# Tuning a minibinder against RdgC

The target is the recombination-associated protein RdgC from Myxococcota, possibly just one domain of it, and the binder has 63 residues. None of these binders has been made or tested, so every structure and binding effect is a prediction.

Target: MDYVDRIERARFLGREFLVWLWHESEAKEGVLTLSNGEACEVWLEAQLTLVGAEDEKSESKLKSAMPSASPEAKEALRQGKLPIKAKLRIARGTQTWGFLLNADTLSIASVQIPALLREENDEKFYERMELVETLETILDDLLGQFLELRTSETWDGRVMPQLRDWVRAA

Starting design: MKEIHKKIWEEMKKLFDEWLDNFNRLKMKRVSKAMRELKKAAVEGDDEKVAELVEELKDLMLN

Computed backbone of the complex, before any changes:
């Protein structure tokens, strides 16, 4: 199963995935562990849009350096709004990616990749391709980790209460 | 590399760049695998494999 197959099966959970990712980033000060043991930084920065679960006209659009840390974002979560779009920064070593994630489709846009190091045009083409492949691998890993928890027996008994307490304590 | 295969490779790289700039769903591993296989088939002069991979890439990037 690759990332395309996973999206087709799981995009209806995309808002919950963003809530989980937001919590994990905050609780771990941005440093998450991929399934192979590698660390990556994940931050929700610059732009965050939340909507009411049953009334999408009830919208909060936040633009700042770190809207996910703002009192306004936490209040929107407490009111039952869910994130539908977030700008993410992912870093691994010296490599940094930026993109806008749509929670309802799990699509990405406005992709910023690490600076290219190759000098020749053909090598630059392959380097760009590899850098976007790496981003897809990281996203697939994170989504896979969430789905493992979301379908586990501990979701209702431990994970959901943990998320609820986090939202209330913010 | 055959001249026709060189032209095909350049056209598919252009399609890839346009797809990457405009896509709303990330299929990068599927597309990159097919792009690498296309270059290999073109270098080997394998007309049938080149035609097959071009069709696959068009399906991935245009649909």
């Amino acid at each position: 199963m690759d990332y395309v197959d996973r999206i087709e099966r799981a995009r209806f959970l995309g808002r919950e995935f963003l809530v989980w990712l937001w919590h994990e980033s905050e609780a771990k000060e941005g440093v998450l562990t991929l399934s192979n043991g590698e660390a990556c930084e994940v931050w929700l920065e610059a732009q965050l849009t939340l909507v009411g679960a049953e009334d999408e006209k009830s919208e909060s659009k936040l633009k700042s350096a770190m809207p996910s840390a703002s009192p306004e974002a936490k209040e929107a979560l407490r009111q039952g709004k869910l994130p539908i779009k977030a700008k993410l920064r992912i870093a691994r070593g010296t490599q940094t990616w930026g993109f806008l994630l749509n929670a309802d489709t799990l699509s990405i846009a406005s992709v910023q990749i690490p600076a290219l190091l190759r000098e020749e045009n053909d090598e630059k083409f392959y380097e760009r391709m590899e850098l976007v492949e790496t981003l897809e691998t990281i996203l697939d890993d994170l989504l896979g980790q969430f789905l493992e928890l979301r379908t586990s027996e501990t979701w209702d008994g431990r994970v959901m209460p943990q998320l609820r307490d986090w939202v209330r304590a913010a | 590399m055959k001249e026709i295969h060189k032209k095909i490779w350049e056209e598919m790289k252009k399609l890839f760049d346009e797809w990457l700039d405009n896509f709303n769903r990330l299929k990068m591993k599927r597309v990159s695998k097919a792009m690498r296989e296309l270059k290999k088939a073109a270098v080997e002069g394998d007309d049938e494999k080149v035609a097959e991979l071009v069709e696959e890439l068009k399906d991935l990037m245009l649909n």

The binder rests two helices, linked by a short strand, against a target helix. Its Trp9, Phe16 and Met35 gather around the target's Phe125, Tyr126 and Met129, while its Leu20 and Met28 cover target Val132. Binder Lys13, Asp17 and Arg36 form salt bridges with target Asp122, Arg128 and Glu133, respectively.

Each round modifies the current lead, the best design so far. Replacements are always in the binder, and residues numbered above 100 are the target's.

## Round 1: Asn22→Val

Asn22, on the binder's strand, has no steady target contact. The replacement is predicted to impair binding severely. No reliable pose emerges, and the contacts do not explain why.

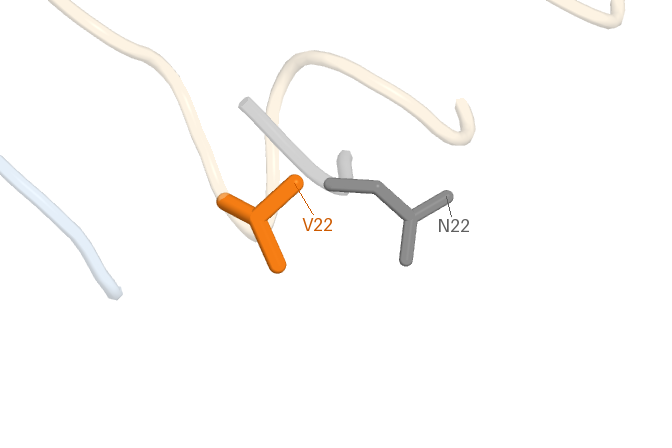
Asn22→Val, with no target residue near enough to draw; close-ups show old side chains in gray, new ones in orange and target residues in blue. These views use one predicted model apiece and draw its polar contacts as dashes; only those that persist from model to model count as bonds in the text.

## Round 2: Phe16→His + Leu20→Ala + Lys27→Arg + Met28→Ile

Phe16 lies against Phe125 and Met129, Leu20 against Arg128 and Val132, and Met28 against Val132, Glu133 and Glu136. Lys27 has no regular partner. The set comes out far behind in the prediction, without a dependable pose. Altering so much hydrophobic packing at once may be the cause.

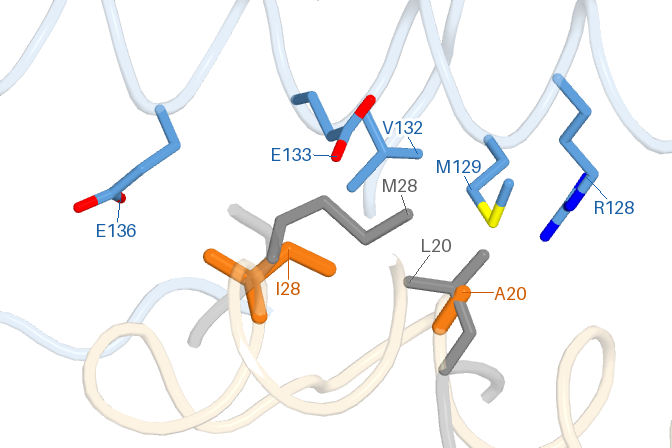
Met28→Ile and Leu20→Ala beside target Arg128, Met129, Val132, Glu133 and Glu136.

## Round 3: Phe16→Met + Asp17→Ala + Arg25→Glu + Lys39→Arg

Phe16 covers Phe125 and Met129, Asp17 pairs with Arg128, Arg25 lacks steady contacts, and Lys39 grazes Tyr126. These replacements are expected to hurt badly, and the binder's placement becomes uncertain. Losing an aromatic ring and a salt bridge could contribute, as could putting Glu25 near target acids.

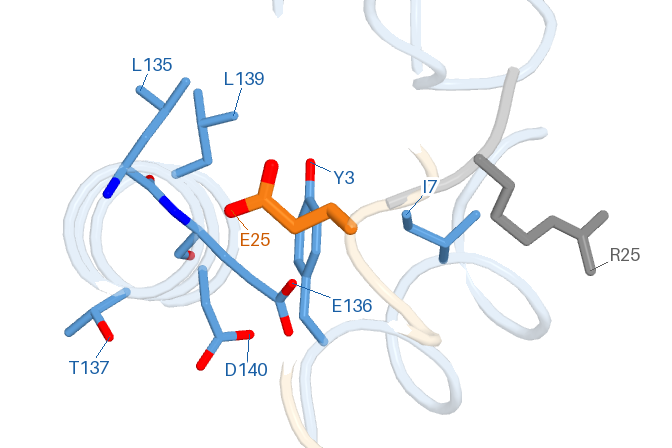
Arg25→Glu, overlaid on the earlier pose, with target residues including Glu136, Leu139 and Asp140.

## Round 4: Phe16→Tyr + Leu26→Glu

Phe16 sits on Phe125 and Met129, while Leu26 makes no lasting contact. The pair falls far behind in the prediction. Tyr16 keeps the same partners and Glu26 finds none, while binder Lys39 settles on Tyr126 and Ser32 leaves Met129. These shifts do not readily explain the drop.

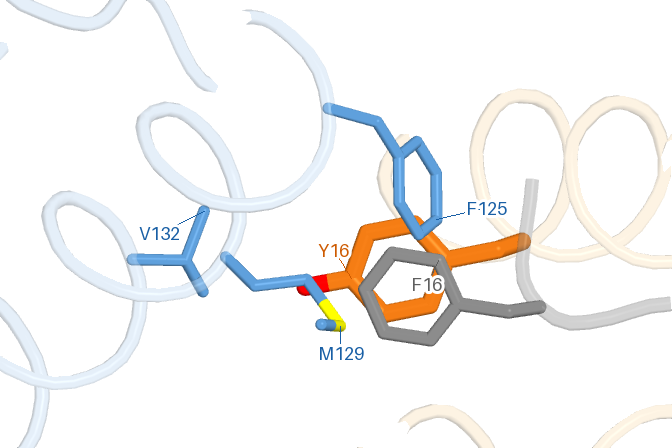
Phe16→Tyr with target Phe125, Met129 and Val132.

## Round 5: Lys13→Met

Lys13 bridges to Asp122 and leans on Phe125. This replacement is predicted to impair binding sharply, leaving no trustworthy pose. Methionine has similar reach but no charge, which suggests that the salt bridge matters.

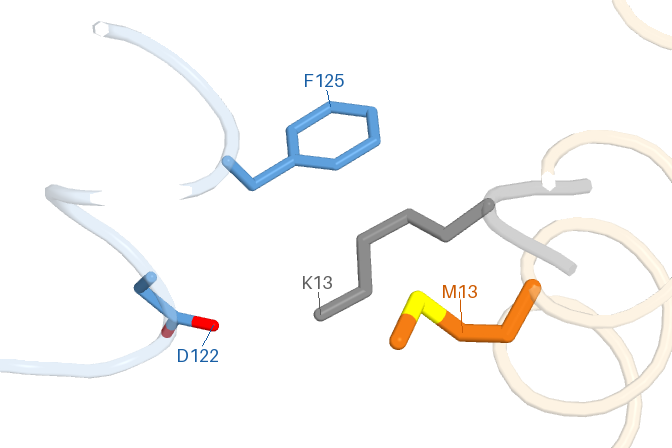
Lys13→Met, overlaid on the earlier pose, with target Asp122 and Phe125.

## Round 6: Leu20→His + Leu26→Gly + Arg30→Ile + Lys39→Ala

Leu20 contacts Arg128 and Val132, Lys39 brushes Tyr126, and the other two have no steady partners. Predicted binding is about unchanged, so the starting design stays. His20 keeps leucine's contacts, and the backbones of binder Gly26 and Lys27 hydrogen-bond to Glu136. Binder Asp17 and Arg25 also reach Phe125 and Leu143, respectively, without net benefit.

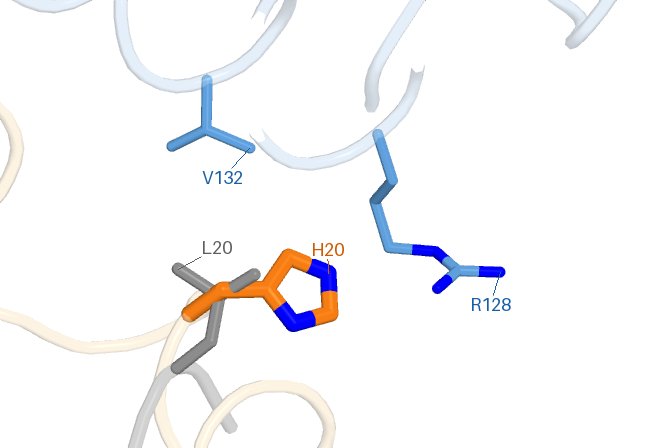
Leu20→His with target Arg128 and Val132.

## Round 7: Phe16→Tyr + Lys29→Arg

Phe16 rests on Phe125 and Met129, and Lys29 only skims Glu136 and Thr137. The pair comes out ahead in the prediction and becomes the current lead. Tyr16 preserves the ring's packing, Arg29 hydrogen-bonds to Thr137, and binder Ser32 leaves Met129. Arginine's broad polar tip may suit this acidic area, though its effect is not isolated. Tyr16's presence here casts suspicion on Glu26 in round 4.

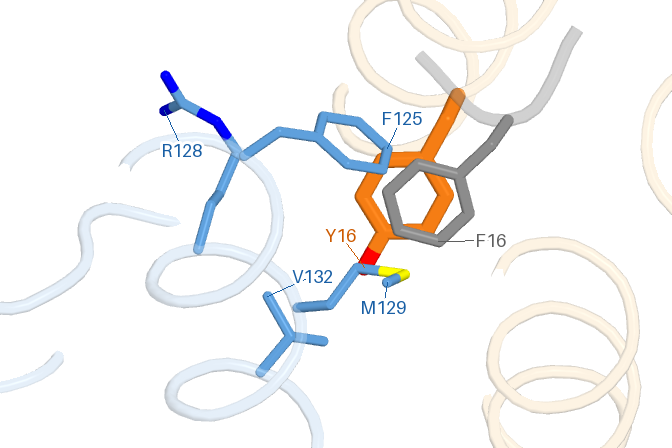
Phe16→Tyr with target Phe125, Arg128, Met129 and Val132.

## Round 8: Ser32→Ala

Ser32 touches Glu133 and hydrogen-bonds to it. The replacement is expected to hurt considerably. Ala32 still touches Glu133 but cannot make that bond, a plausible cost in this lead, even though binder Arg29 gains a salt bridge to Asp140.

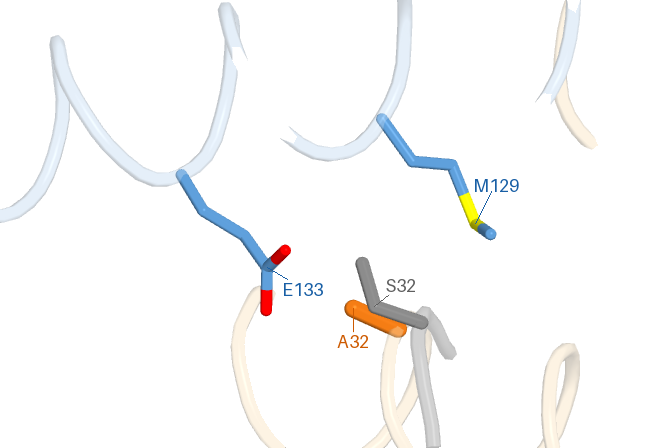
Ser32→Ala with target Met129 and Glu133.

## Round 9: Leu20→Glu + Asp21→Arg + Phe23→Ile + Met28→Ile

Leu20 lies on Arg128 and Val132, and Met28 on Val132 and Glu136. Asp21 and Phe23 make backbone hydrogen bonds to Ser110 and Ile108, respectively, with Phe23 also packing there. The variant comes out far behind in the prediction. Yet the backbone bonds survive, Glu20 pairs with Arg128, and Ile28 adds Glu133, so the contacts offer no clear explanation.

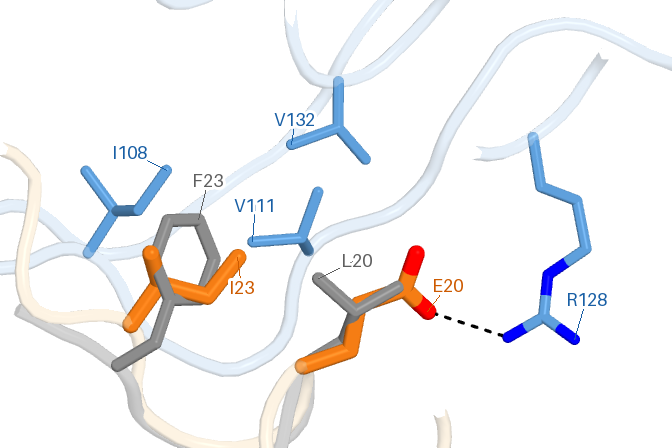
Phe23→Ile and Leu20→Glu with target Ile108, Val111, Arg128 and Val132.

## Round 10: Glu10→Gln + Asp17→Tyr

Glu10 sits near the like-charged Asp122, and Asp17 bridges to Arg128. Together the replacements are predicted to impair binding greatly. Gln10 has no steady contact, while Tyr17 lies against Phe125 and Arg128. Here, new packing and relief of repulsion may not repay the lost salt bridge.

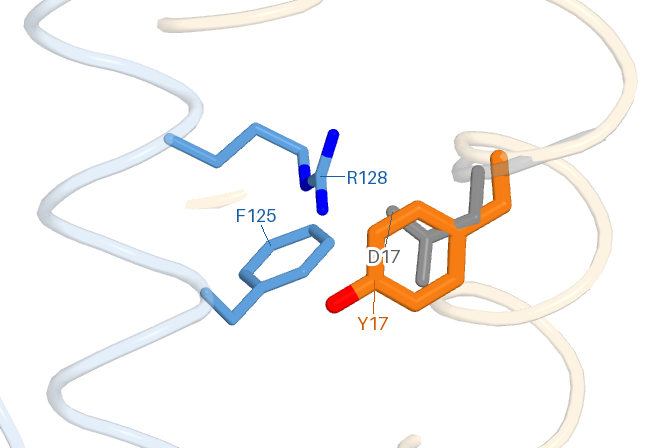
Asp17→Tyr with target Phe125 and Arg128.

## Round 11: Glu10→Met + Asp17→Tyr + Asp21→Pro + Arg29→Ser

Glu10 neighbors Asp122, Asp17 pairs with Arg128, Asp21's backbone bonds to Ser110, and Arg29 bonds to Thr137. The combination is expected to hurt heavily and yields no settled pose. Proline could distort the backbone near Ser110, and serine lacks arginine's reach, but neither is tested alone.

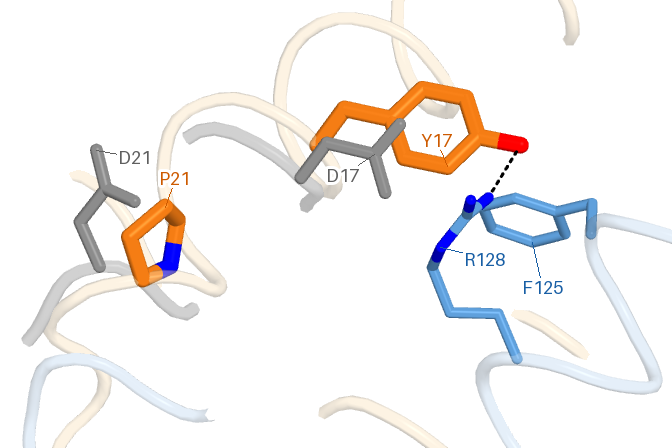
Asp21→Pro and Asp17→Tyr with target Phe125 and Arg128.

## Round 12: Asp17→Tyr + Arg25→Trp + Ser32→Ala + Met35→Leu

Asp17 pairs with Arg128. In this lead, Arg25 lies on Leu106 and Ile108 and bridges to Glu136. Ser32 bonds to Glu133, and Met35 covers Phe125 and Met129. The set is predicted to improve binding and becomes the current lead.

Trp25 spreads across Leu101, Leu106, Ile108, Leu139 and Leu143, touches Glu136, and hydrogen-bonds to Asp140 and, backbone to backbone, Leu106. Tyr17 rests on Phe125 and Arg128, Ala32 on Met129 and Glu133, and Leu35 keeps methionine's partners. Binder Arg29 now bridges to Glu136.

A large ring filling a hydrophobic pocket is the likeliest gain, although no variant isolates it. Tyr17 and Ala32 both appeared in losing designs, so they may be merely tolerated or depend on their neighbors.

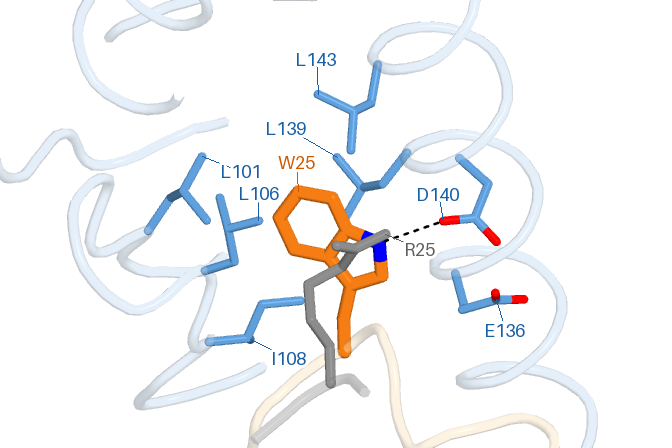
Arg25→Trp with target Leu101, Leu106, Ile108, Glu136, Leu139, Asp140 and Leu143.

## Round 13: Leu20→Lys + Asn22→Leu + Trp25→Leu + Met28→Leu

Leu20 contacts Arg128 and Val132, and Asn22 now bonds to Ser107 and touches Ala109. Trp25 fills the pocket, while Met28 spans Val132, Glu133 and Glu136. The variant ends up far behind in the prediction. Leu25 reaches only Leu106 and Ile108, Lys20 and Leu22 make just glancing contacts, and Leu28 loses Glu133. An underfilled pocket and a positive charge beside Arg128 are both plausible causes.

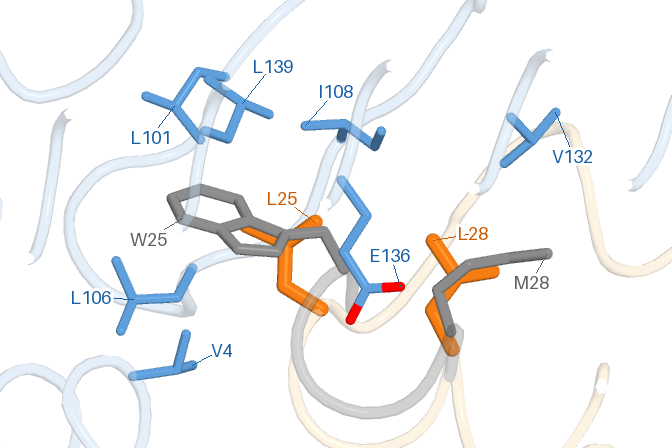
Trp25→Leu and Met28→Leu with target residues including Leu101, Leu106, Ile108, Val132 and Leu139.

## Round 14: Met28→Val

Met28 lies across Val132, Glu133 and Glu136. The replacement is expected to help, and this design takes over as the current lead. Val28 keeps the same partners, while binder Asn22 loses its Ser107 bond and Trp25 leaves Glu136. The contacts do not explain the gain, but a compact side chain may fit more easily here.

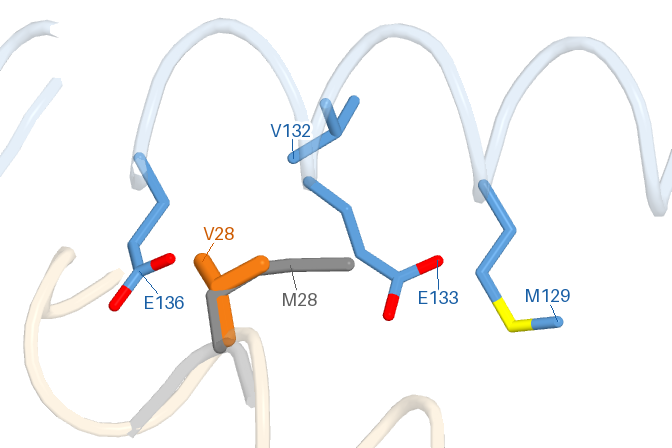
Met28→Val with target Met129, Val132, Glu133 and Glu136.

## Round 15: Asn24→His

Asn24 lightly brushes Thr105, Leu106 and Ser107. The variant comes out about level in the prediction and is not kept. His24 is equally peripheral, which probably explains the tie. Binder Arg29 gains a backbone hydrogen bond with Glu136, while Leu26 loses Leu106.

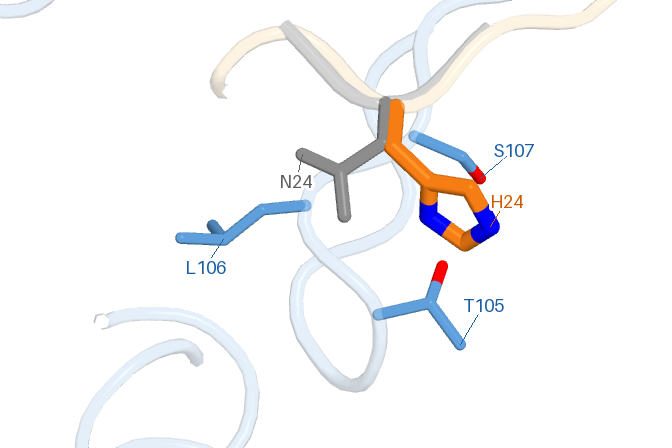
Asn24→His with target Thr105, Leu106 and Ser107.

## Round 16: Asn22→Asp

Asn22 now only skims Ser107, Ile108 and Ala109. Little change in binding is predicted, so the current lead stands. Asp22 makes the same faint contacts, though binder Arg29 loses its bridge to Asp140. Since valine fared badly in round 1, this position may prefer a small polar residue.

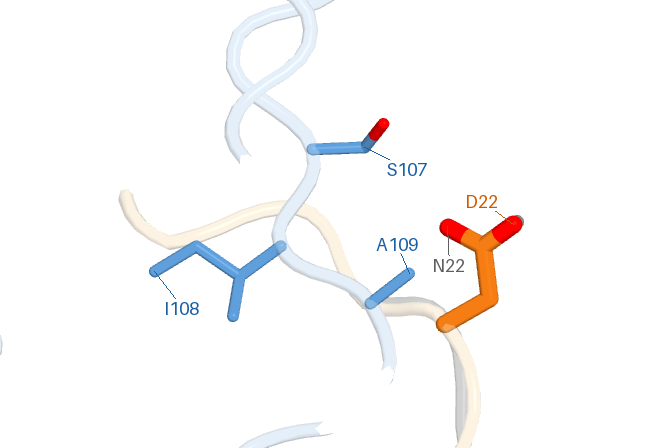
Asn22→Asp with target Ser107, Ile108 and Ala109.

## What RdgC wants from a binder

The best design comes from round 14 and is far ahead of the start in predicted binding, with a confidently modelled interface. It carries Phe16→Tyr + Asp17→Tyr + Arg25→Trp + Met28→Val + Lys29→Arg + Ser32→Ala + Met35→Leu.

Final design: MKEIHKKIWEEMKKLYYEWLDNFNWLKVRRVAKALRELKKAAVEGDDEKVAELVEELKDLMLN

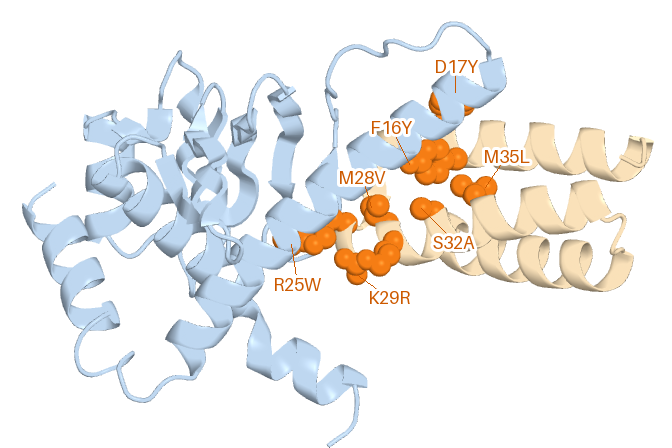
The final complex, with the target in pale blue, the binder in pale orange and replaced side chains as orange spheres.

The predictions favor aromatic and hydrophobic cover over target Phe125 and Met129, supplied by binder Trp9, Tyr16, Tyr17 and Leu35. They favor a large ring at binder position 25, in the pocket around target Leu106, Ile108 and Leu139, with binder Phe23 pairing along the adjacent strand. Over target Val132, they favor leucine at position 20 and a compact valine at 28.

Around that core, the favored designs meet target acids with positive charges: binder Lys13 and Lys39 at Asp122, Arg36 at Glu133, and Arg29 at Glu136 and Asp140.

The clearest things to avoid are removing Lys13's charge, placing valine at 22, and dropping Ser32's hydroxyl without other changes. Shrinking Trp25 or putting an acid at 25 or 26 also looks unfavorable, though those predictions come only from combined replacements.